A binder for this site on the aspartyl-tRNA synthetase from Alphaproteobacteria has to satisfy two kinds of surface at once. One is a stretch of β-strand with aromatic and aliphatic side chains and backbone groups open to hydrogen bonding. The other is a set of loops where acids and bases lie side by side, so a charge that suits one neighbor may repel the next.

Target sequence: MAIRHLAAAAVSLALAGAACAAESRGPVTNLPLPRYVSMKAATGNVRRGPSLTHKIDWVFKRRGMPLEITAEYGHWRRVQDRDGAGGWVHYALLSGVRTVLVEEDMLTVHARPDTRAPVTAAFELGVVARLGECETEWCEISAGGYSGWAPKKKLWGVAPDELRE

Starting nanobody (VHH): QVQLVESGGGSVQPGESLRLSCQASGRISRFSAMAWYRQAPGKQRELVARISDSGFEIYGDSAWGRFTISRDNTRNTVYLQMTSLNVEDTAVYYCNGTTYSPELKKPTDSYWGRGTQVTVSS

Predicted starting complex, target first:
Amino acid sequence: MAIRHLAAAAVSLALAGAACAAESRGPVTNLPLPRYVSMKAATGNVRRGPSLTHKIDWVFKRRGMPLEITAEYGHWRRVQDRDGAGGWVHYALLSGVRTVLVEEDMLTVHARPDTRAPVTAAFELGVVARLGECETEWCEISAGGYSGWAPKKKLWGVAPDELRE
Amino acid sequence: QVQLVESGGGSVQPGESLRLSCQASGRISRFSAMAWYRQAPGKQRELVARISDSGFEIYGDSAWGRFTISRDNTRNTVYLQMTSLNVEDTAVYYCNGTTYSPELKKPTDSYWGRGTQVTVSS
Repeated sequence: MAIRHLAAAAVSLALAGAACAAESRGPVTNLPLPRYVSMKAATGNVRRGPSLTHKIDWVFKRRGMPLEITAEYGHWRRVQDRDGAGGWVHYALLSGVRTVLVEEDMLTVHARPDTRAPVTAAFELGVVARLGECETEWCEISAGGYSGWAPKKKLWGVAPDELRE
Repeated sequence: QVQLVESGGGSVQPGESLRLSCQASGRISRFSAMAWYRQAPGKQRELVARISDSGFEIYGDSAWGRFTISRDNTRNTVYLQMTSLNVEDTAVYYCNGTTYSPELKKPTDSYWGRGTQVTVSS
């Protein structure tokens, strides 16, 4: 939404240079880089490079954890977590199901995307929640049988300008 | 302002177990991640295990399958349960805590304990 009017107003040939700076696409999937995904598997080997012959630097353990894909090569994706730890994982370990981390302790969520709307729950810092609909500054999230709207800036795992239906 | 103090180190024989504890003087809920590192003589400090505020765990290759990190925010303590120890596990083990800025979307500060010695010898 926010970029559509700016792109339409952009000056002619400089658009190619500006477009190169705005967003890159993965050479395998043609999907945006970076982009958010989640862990499908309960555990996953994270390797130094994009093949089975590369050293495993880490083993990640948590189904549903949001991760950011930063590169693609064949069946492999370079991921990082919120704290910058990462490396190459096989794409079968990842899911397009979206989740977010709650970045404020006792983050109140609301029945509507408005701070004056009724509070429906409060989530602890570090809760992993399923990502639902997103508007400009708000996303609906759910965890533990509770749901509500939270400010996007209080979540890790969703882009600031990301809209979701 | 937060101090981290490790305990539980000592001397054991190969195949035995140890549990390290790291007590924080303040609330560890402020840390986005807590970790154990180790440094053997003549080697670089290496990550053993890390646990985030969301329960996301990361293990170094040498620790996976043998060591378990856990975090108890109510006790302000992080633990490292070590099993099937071998002589290569001999090192000083350090507790680490890191903070995260939601505004900058990156880790910000790092806090270190003074370390606890683990010695595995037959």

Both chains are numbered sequentially, without an antibody numbering scheme. All structures and effects on binding are computed, and none has been tested experimentally.

In the starting model, the binder's CDR2 runs along the target strand, with binder E57 and Y59 hydrogen bonding to the backbone of target K61 and V59. Binder F56 rests against target F60, K61, R62, M65 and D81, while binder R50 forms salt bridges with target D81 and D83, and binder D53 with target R82. CDR3 reaches the loops around target R82, D83 and E103. Each mutant is built on, and compared with, the best design so far, called the baseline. Mutations always refer to the binder.

G55Y+F56D, in CDR2, is predicted to be damaging. Tyrosine at 55 only grazes target K61 and R62, as glycine did. Aspartate at 56 still meets target R62 and M65, but loses the packing on F60, K61 and D81 and puts a negative charge near D81. Elsewhere, binder D61 gains contact with target I56 and binder D53 leaves target G126. Trading a ring for a repelled acid is a plausible cause, though the mutations are not separated.

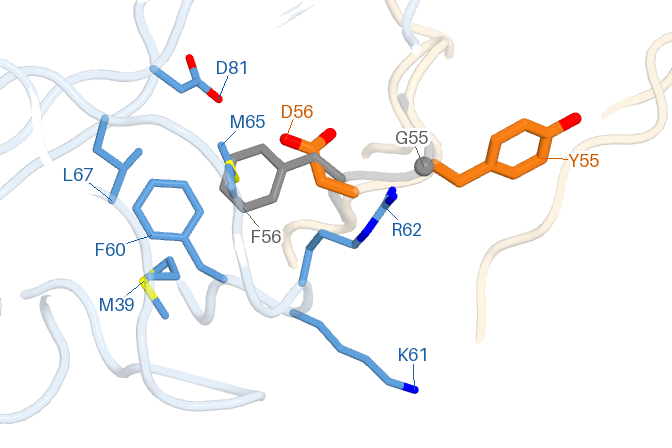
G55Y+F56D near target F60, K61, R62, M65 and D81, with old side chains in gray, new ones in orange and target residues in blue. Here and below, any dashes link polar atoms that lie close in one sampled model; a bond that most other predictions lack is treated as absent in the text.

F56Q+Y100R is predicted to be severely damaging, and no reliable complex emerges. Glutamine removes the CDR2 ring from the patch around target F60 and M65, while arginine replaces a CDR3 tyrosine that lay against target R82 and E103. Either change, or both, could be responsible.

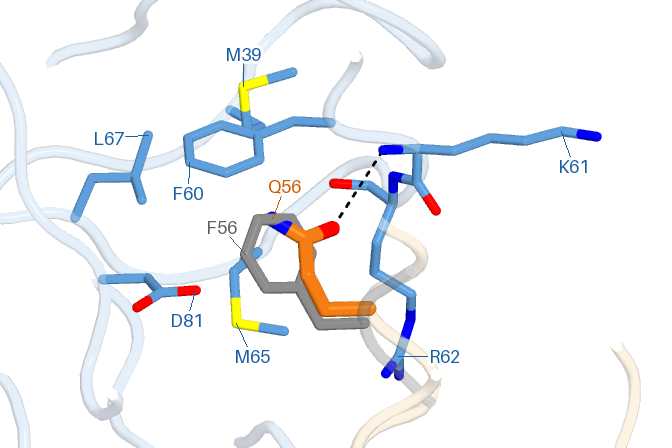
F56Q with target F60, K61, R62, M65 and D81.

On its own, F56Y is predicted to be damaging. The ring still packs against target F60, R62, M65 and D81, but no longer against K61. Tyrosine adds only a hydroxyl, which may be awkward to fit here or costly to strip of water.

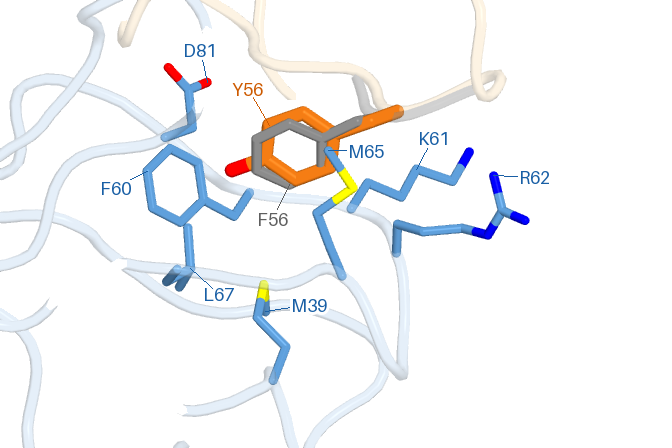
F56Y beside target F60, R62, M65 and D81.

The prediction for S32K+D53G is heavily damaging, leaving the binding mode uncertain. In CDR1, S32 had only brushed target R82 and D83; in CDR2, D53 had paired with target R82 and packed on G126. Removing that acid while adding a base near R82 could make the local charge unfavorable, but the share of each mutation is unknown.

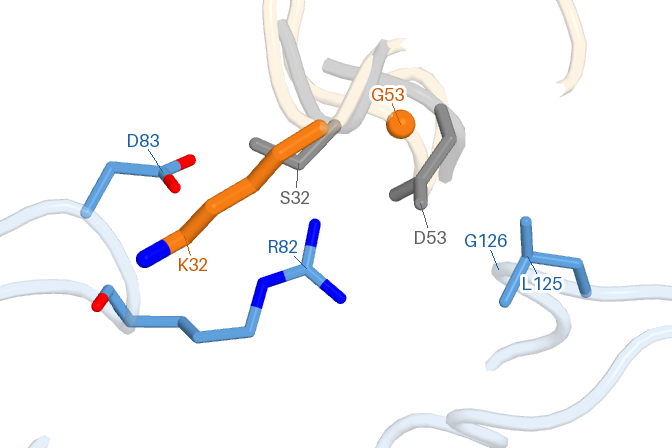
S32K+D53G overlaid on the baseline pose, with target R82, D83, L125 and G126.

Y59K, in CDR2, is also predicted to be severely damaging, with no dependable pose. Y59 bonded to target V59 through its backbone, which lysine could do in principle, so that contact does not explain the result. A flexible, charged side chain may support the strand pairing less well than a hydrophobic one.

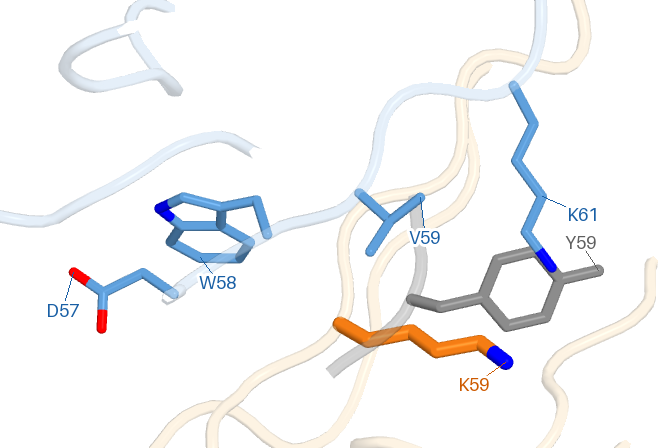
Y59K near target D57, W58, V59 and K61.

For K105V, in CDR3, the predicted effect is very damaging, and the binder cannot be placed with confidence. The lysine formed a salt bridge with target E103 and a hydrogen bond to the backbone of target L155. Valine is short and has no side-chain charge or donor, so it probably leaves this end of the interface without an anchor.

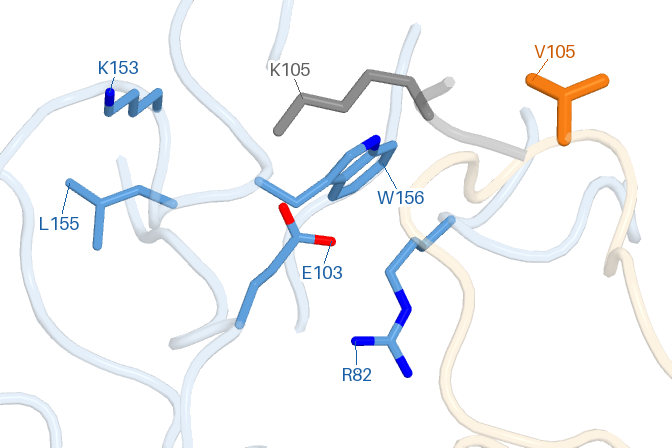
K105V overlaid on the baseline pose, with target E103, K153, L155 and W156.

P107Y is predicted to be strongly damaging and likewise yields no trustworthy complex. This CDR3 proline sat against target D83. A large aromatic ring may not fit in its place or may reshape the loop.

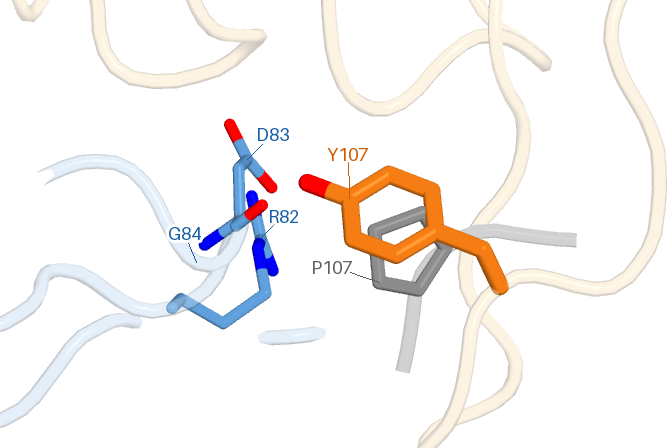
P107Y next to target R82, D83 and G84.

Y59Q+Y100F is predicted to be highly damaging, with no settled pose. Glutamine puts a polar side chain in the segment that pairs with target V59, and phenylalanine removes the hydroxyl from the ring beside target R82 and E103. The result echoes Y59K, but cannot be assigned to position 59 alone.

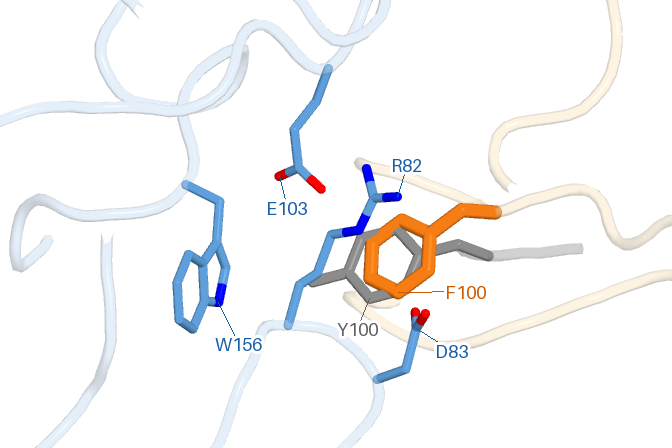
Y100F with target R82, D83, E103 and W156.

Y59I is predicted to be advantageous and becomes the new baseline. The backbone bond to target V59 remains, and framework residue D61 of the binder now packs on target I56 and bonds backbone to backbone with target D57. Isoleucine is β-branched and favors an extended chain, so it may help the pairing continue farther along the target strand. Across the mutants, hydrophobic residues appear to suit this position better than polar ones.

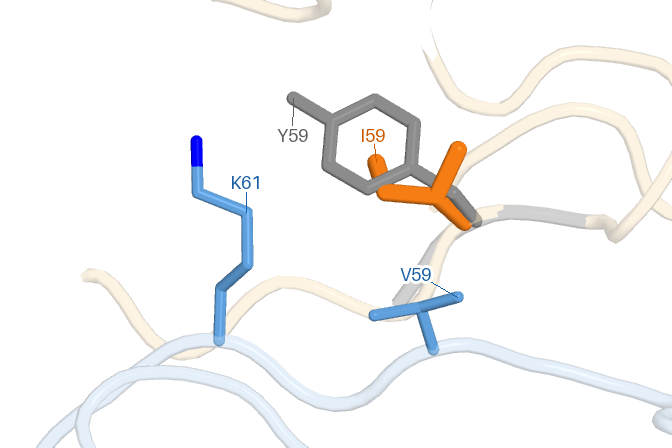
Y59I beside target V59 and K61.

Added to this baseline, Y100R is predicted to be advantageous and is carried forward. The tyrosine here packed on target R82 and E103 and hydrogen bonded to E103. Arginine still lies against R82 and forms salt bridges with target D83 and E103, which apparently outweigh the like charge of R82. This casts suspicion on glutamine in the earlier F56Q+Y100R, although that mutant had a different background.

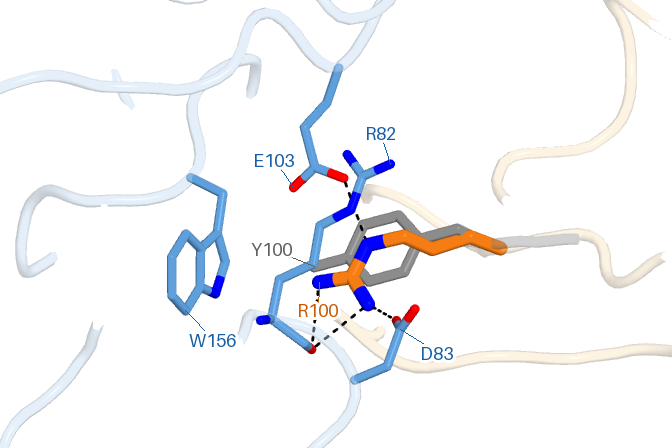
Y100R among target R82, D83, E103 and W156.

With I59 and R100 in place, F56Y is predicted to be severely damaging. The phenylalanine had packed on target F60, R62, M65 and D81, whereas the tyrosine mutant gives no credible pose. The baseline contacts do not explain why the cost is greater than before.

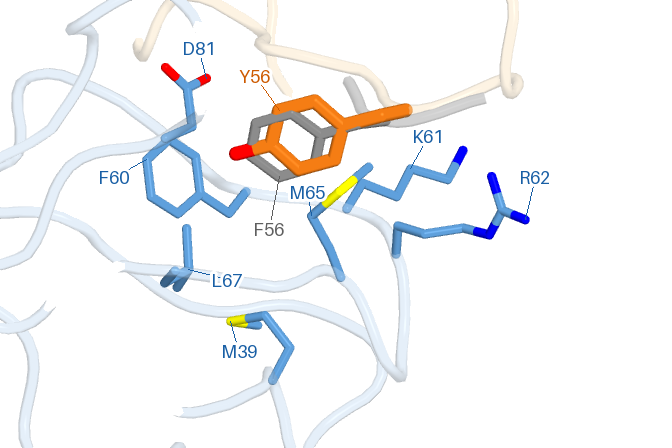
F56Y shown with target F60, R62, M65 and D81.

G55D+P107N is predicted to be advantageous, and both mutations join the baseline. Aspartate at 55 makes only glancing contact with target K61 and R62, like glycine, though it could feel their positive charge at a distance. Asparagine at 107 replaces proline's packing on target D83 with a hydrogen bond. That bond is the more visible gain, but neither mutation is tested alone.

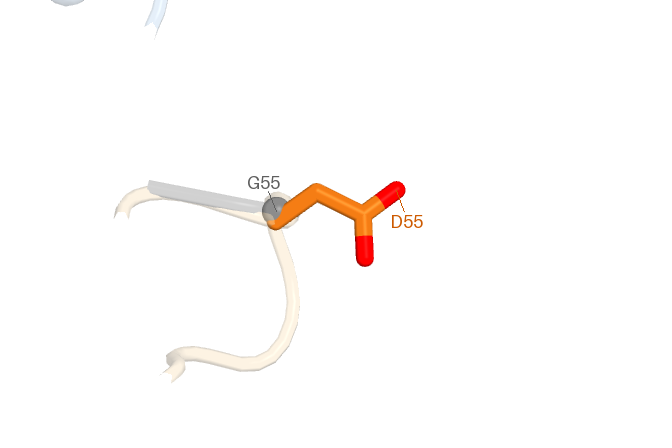
G55D, with no target residue close enough to be drawn.

The F56R mutant is predicted to be very damaging, and its position on the target is unresolved. Arginine might in principle pair with target D81, but it removes the ring that packed on target F60 and M65 and brings a positive charge toward R62. The patch seems to prefer a nonpolar ring despite its charged rim.

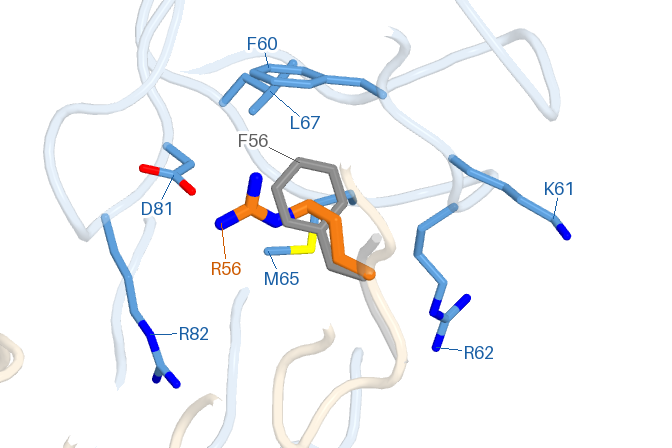
F56R overlaid on the baseline pose, with target F60, R62, M65, D81 and R82.

Reverting position 100 with R100Y is predicted to be damaging. Tyrosine packs on target R82 and E103 and hydrogen bonds to E103, but the salt bridges with D83 and E103 are gone. CDR2 also changes: binder D53 loses its salt bridge with target R82, and binder D53 and S54 stop packing on target G126, although S54 gains a hydrogen bond to its backbone. Arginine is thus favored in a second background, perhaps partly because it steadies neighboring contacts.

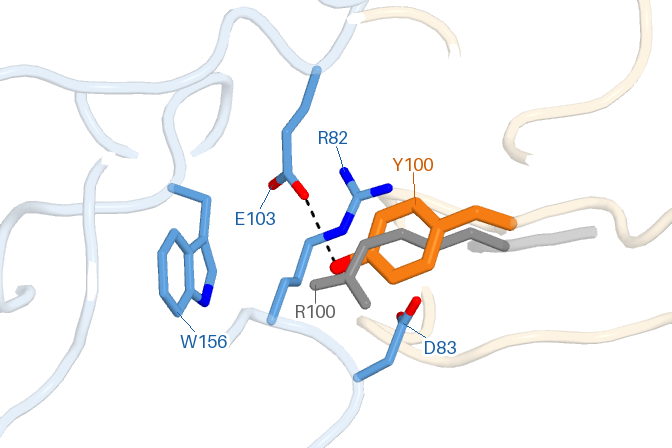
R100Y among target R82, D83, E103 and W156.

F56Y+N107S is predicted to be damaging. Tyrosine retains the packing on target F60, R62, M65 and D81 and adds a hydrogen bond to D81, while the shorter serine loses the hydrogen bond to target D83 and hardly reaches it. Either mutation may contribute, and the new bond is not enough to rescue the pair.

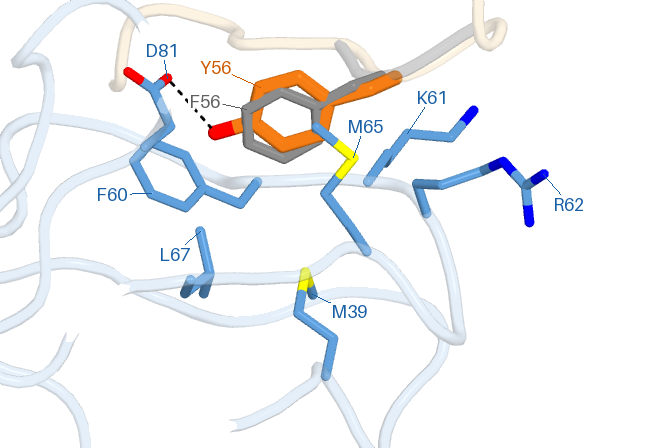
F56Y near target F60, R62, M65 and D81.

The best design carries G55D+Y59I+Y100R+P107N. It has a confidently modeled interface and is predicted to be far better than the start.

Final sequence: QVQLVESGGGSVQPGESLRLSCQASGRISRFSAMAWYRQAPGKQRELVARISDSDFEIIGDSAWGRFTISRDNTRNTVYLQMTSLNVEDTAVYYCNGTTRSPELKKNTDSYWGRGTQVTVSS

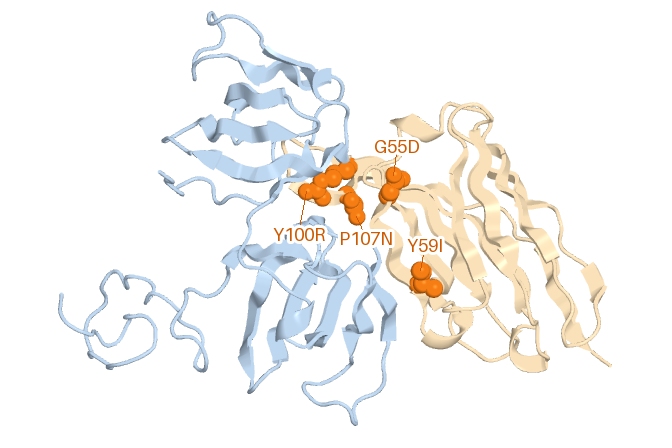
The final complex, with the target in pale blue, the binder in pale orange and side chains that differ from the start as orange spheres.

Along the target strand, the predictions favor backbone pairing through binder E57, I59 and D61, with a hydrophobic, β-branched side chain at 59. They favor phenylalanine at binder 56, against target F60, R62, M65 and D81; every mutant that replaces it fares worse, even with tyrosine. Binder L47, I58 and W64 supply further packing on target W58, F60 and V59, but are never varied.

At the charged loops, the predictions favor arginine at binder 100 to bridge target D83 and E103, and lysine at 105, which in the final model bonds to the backbone of target K153 and L155. Binder R50 and D53 keep their salt bridges with target D81, D83 and R82. A compact hydrogen-bond donor at binder 107 and aspartate at 55 are supported only as a pair. The changes to avoid are polar or charged groups at binder 56, lysine at 59, a short nonpolar residue at 105, a bulky ring at 107, and losing the acid at 53 while adding a base at 32.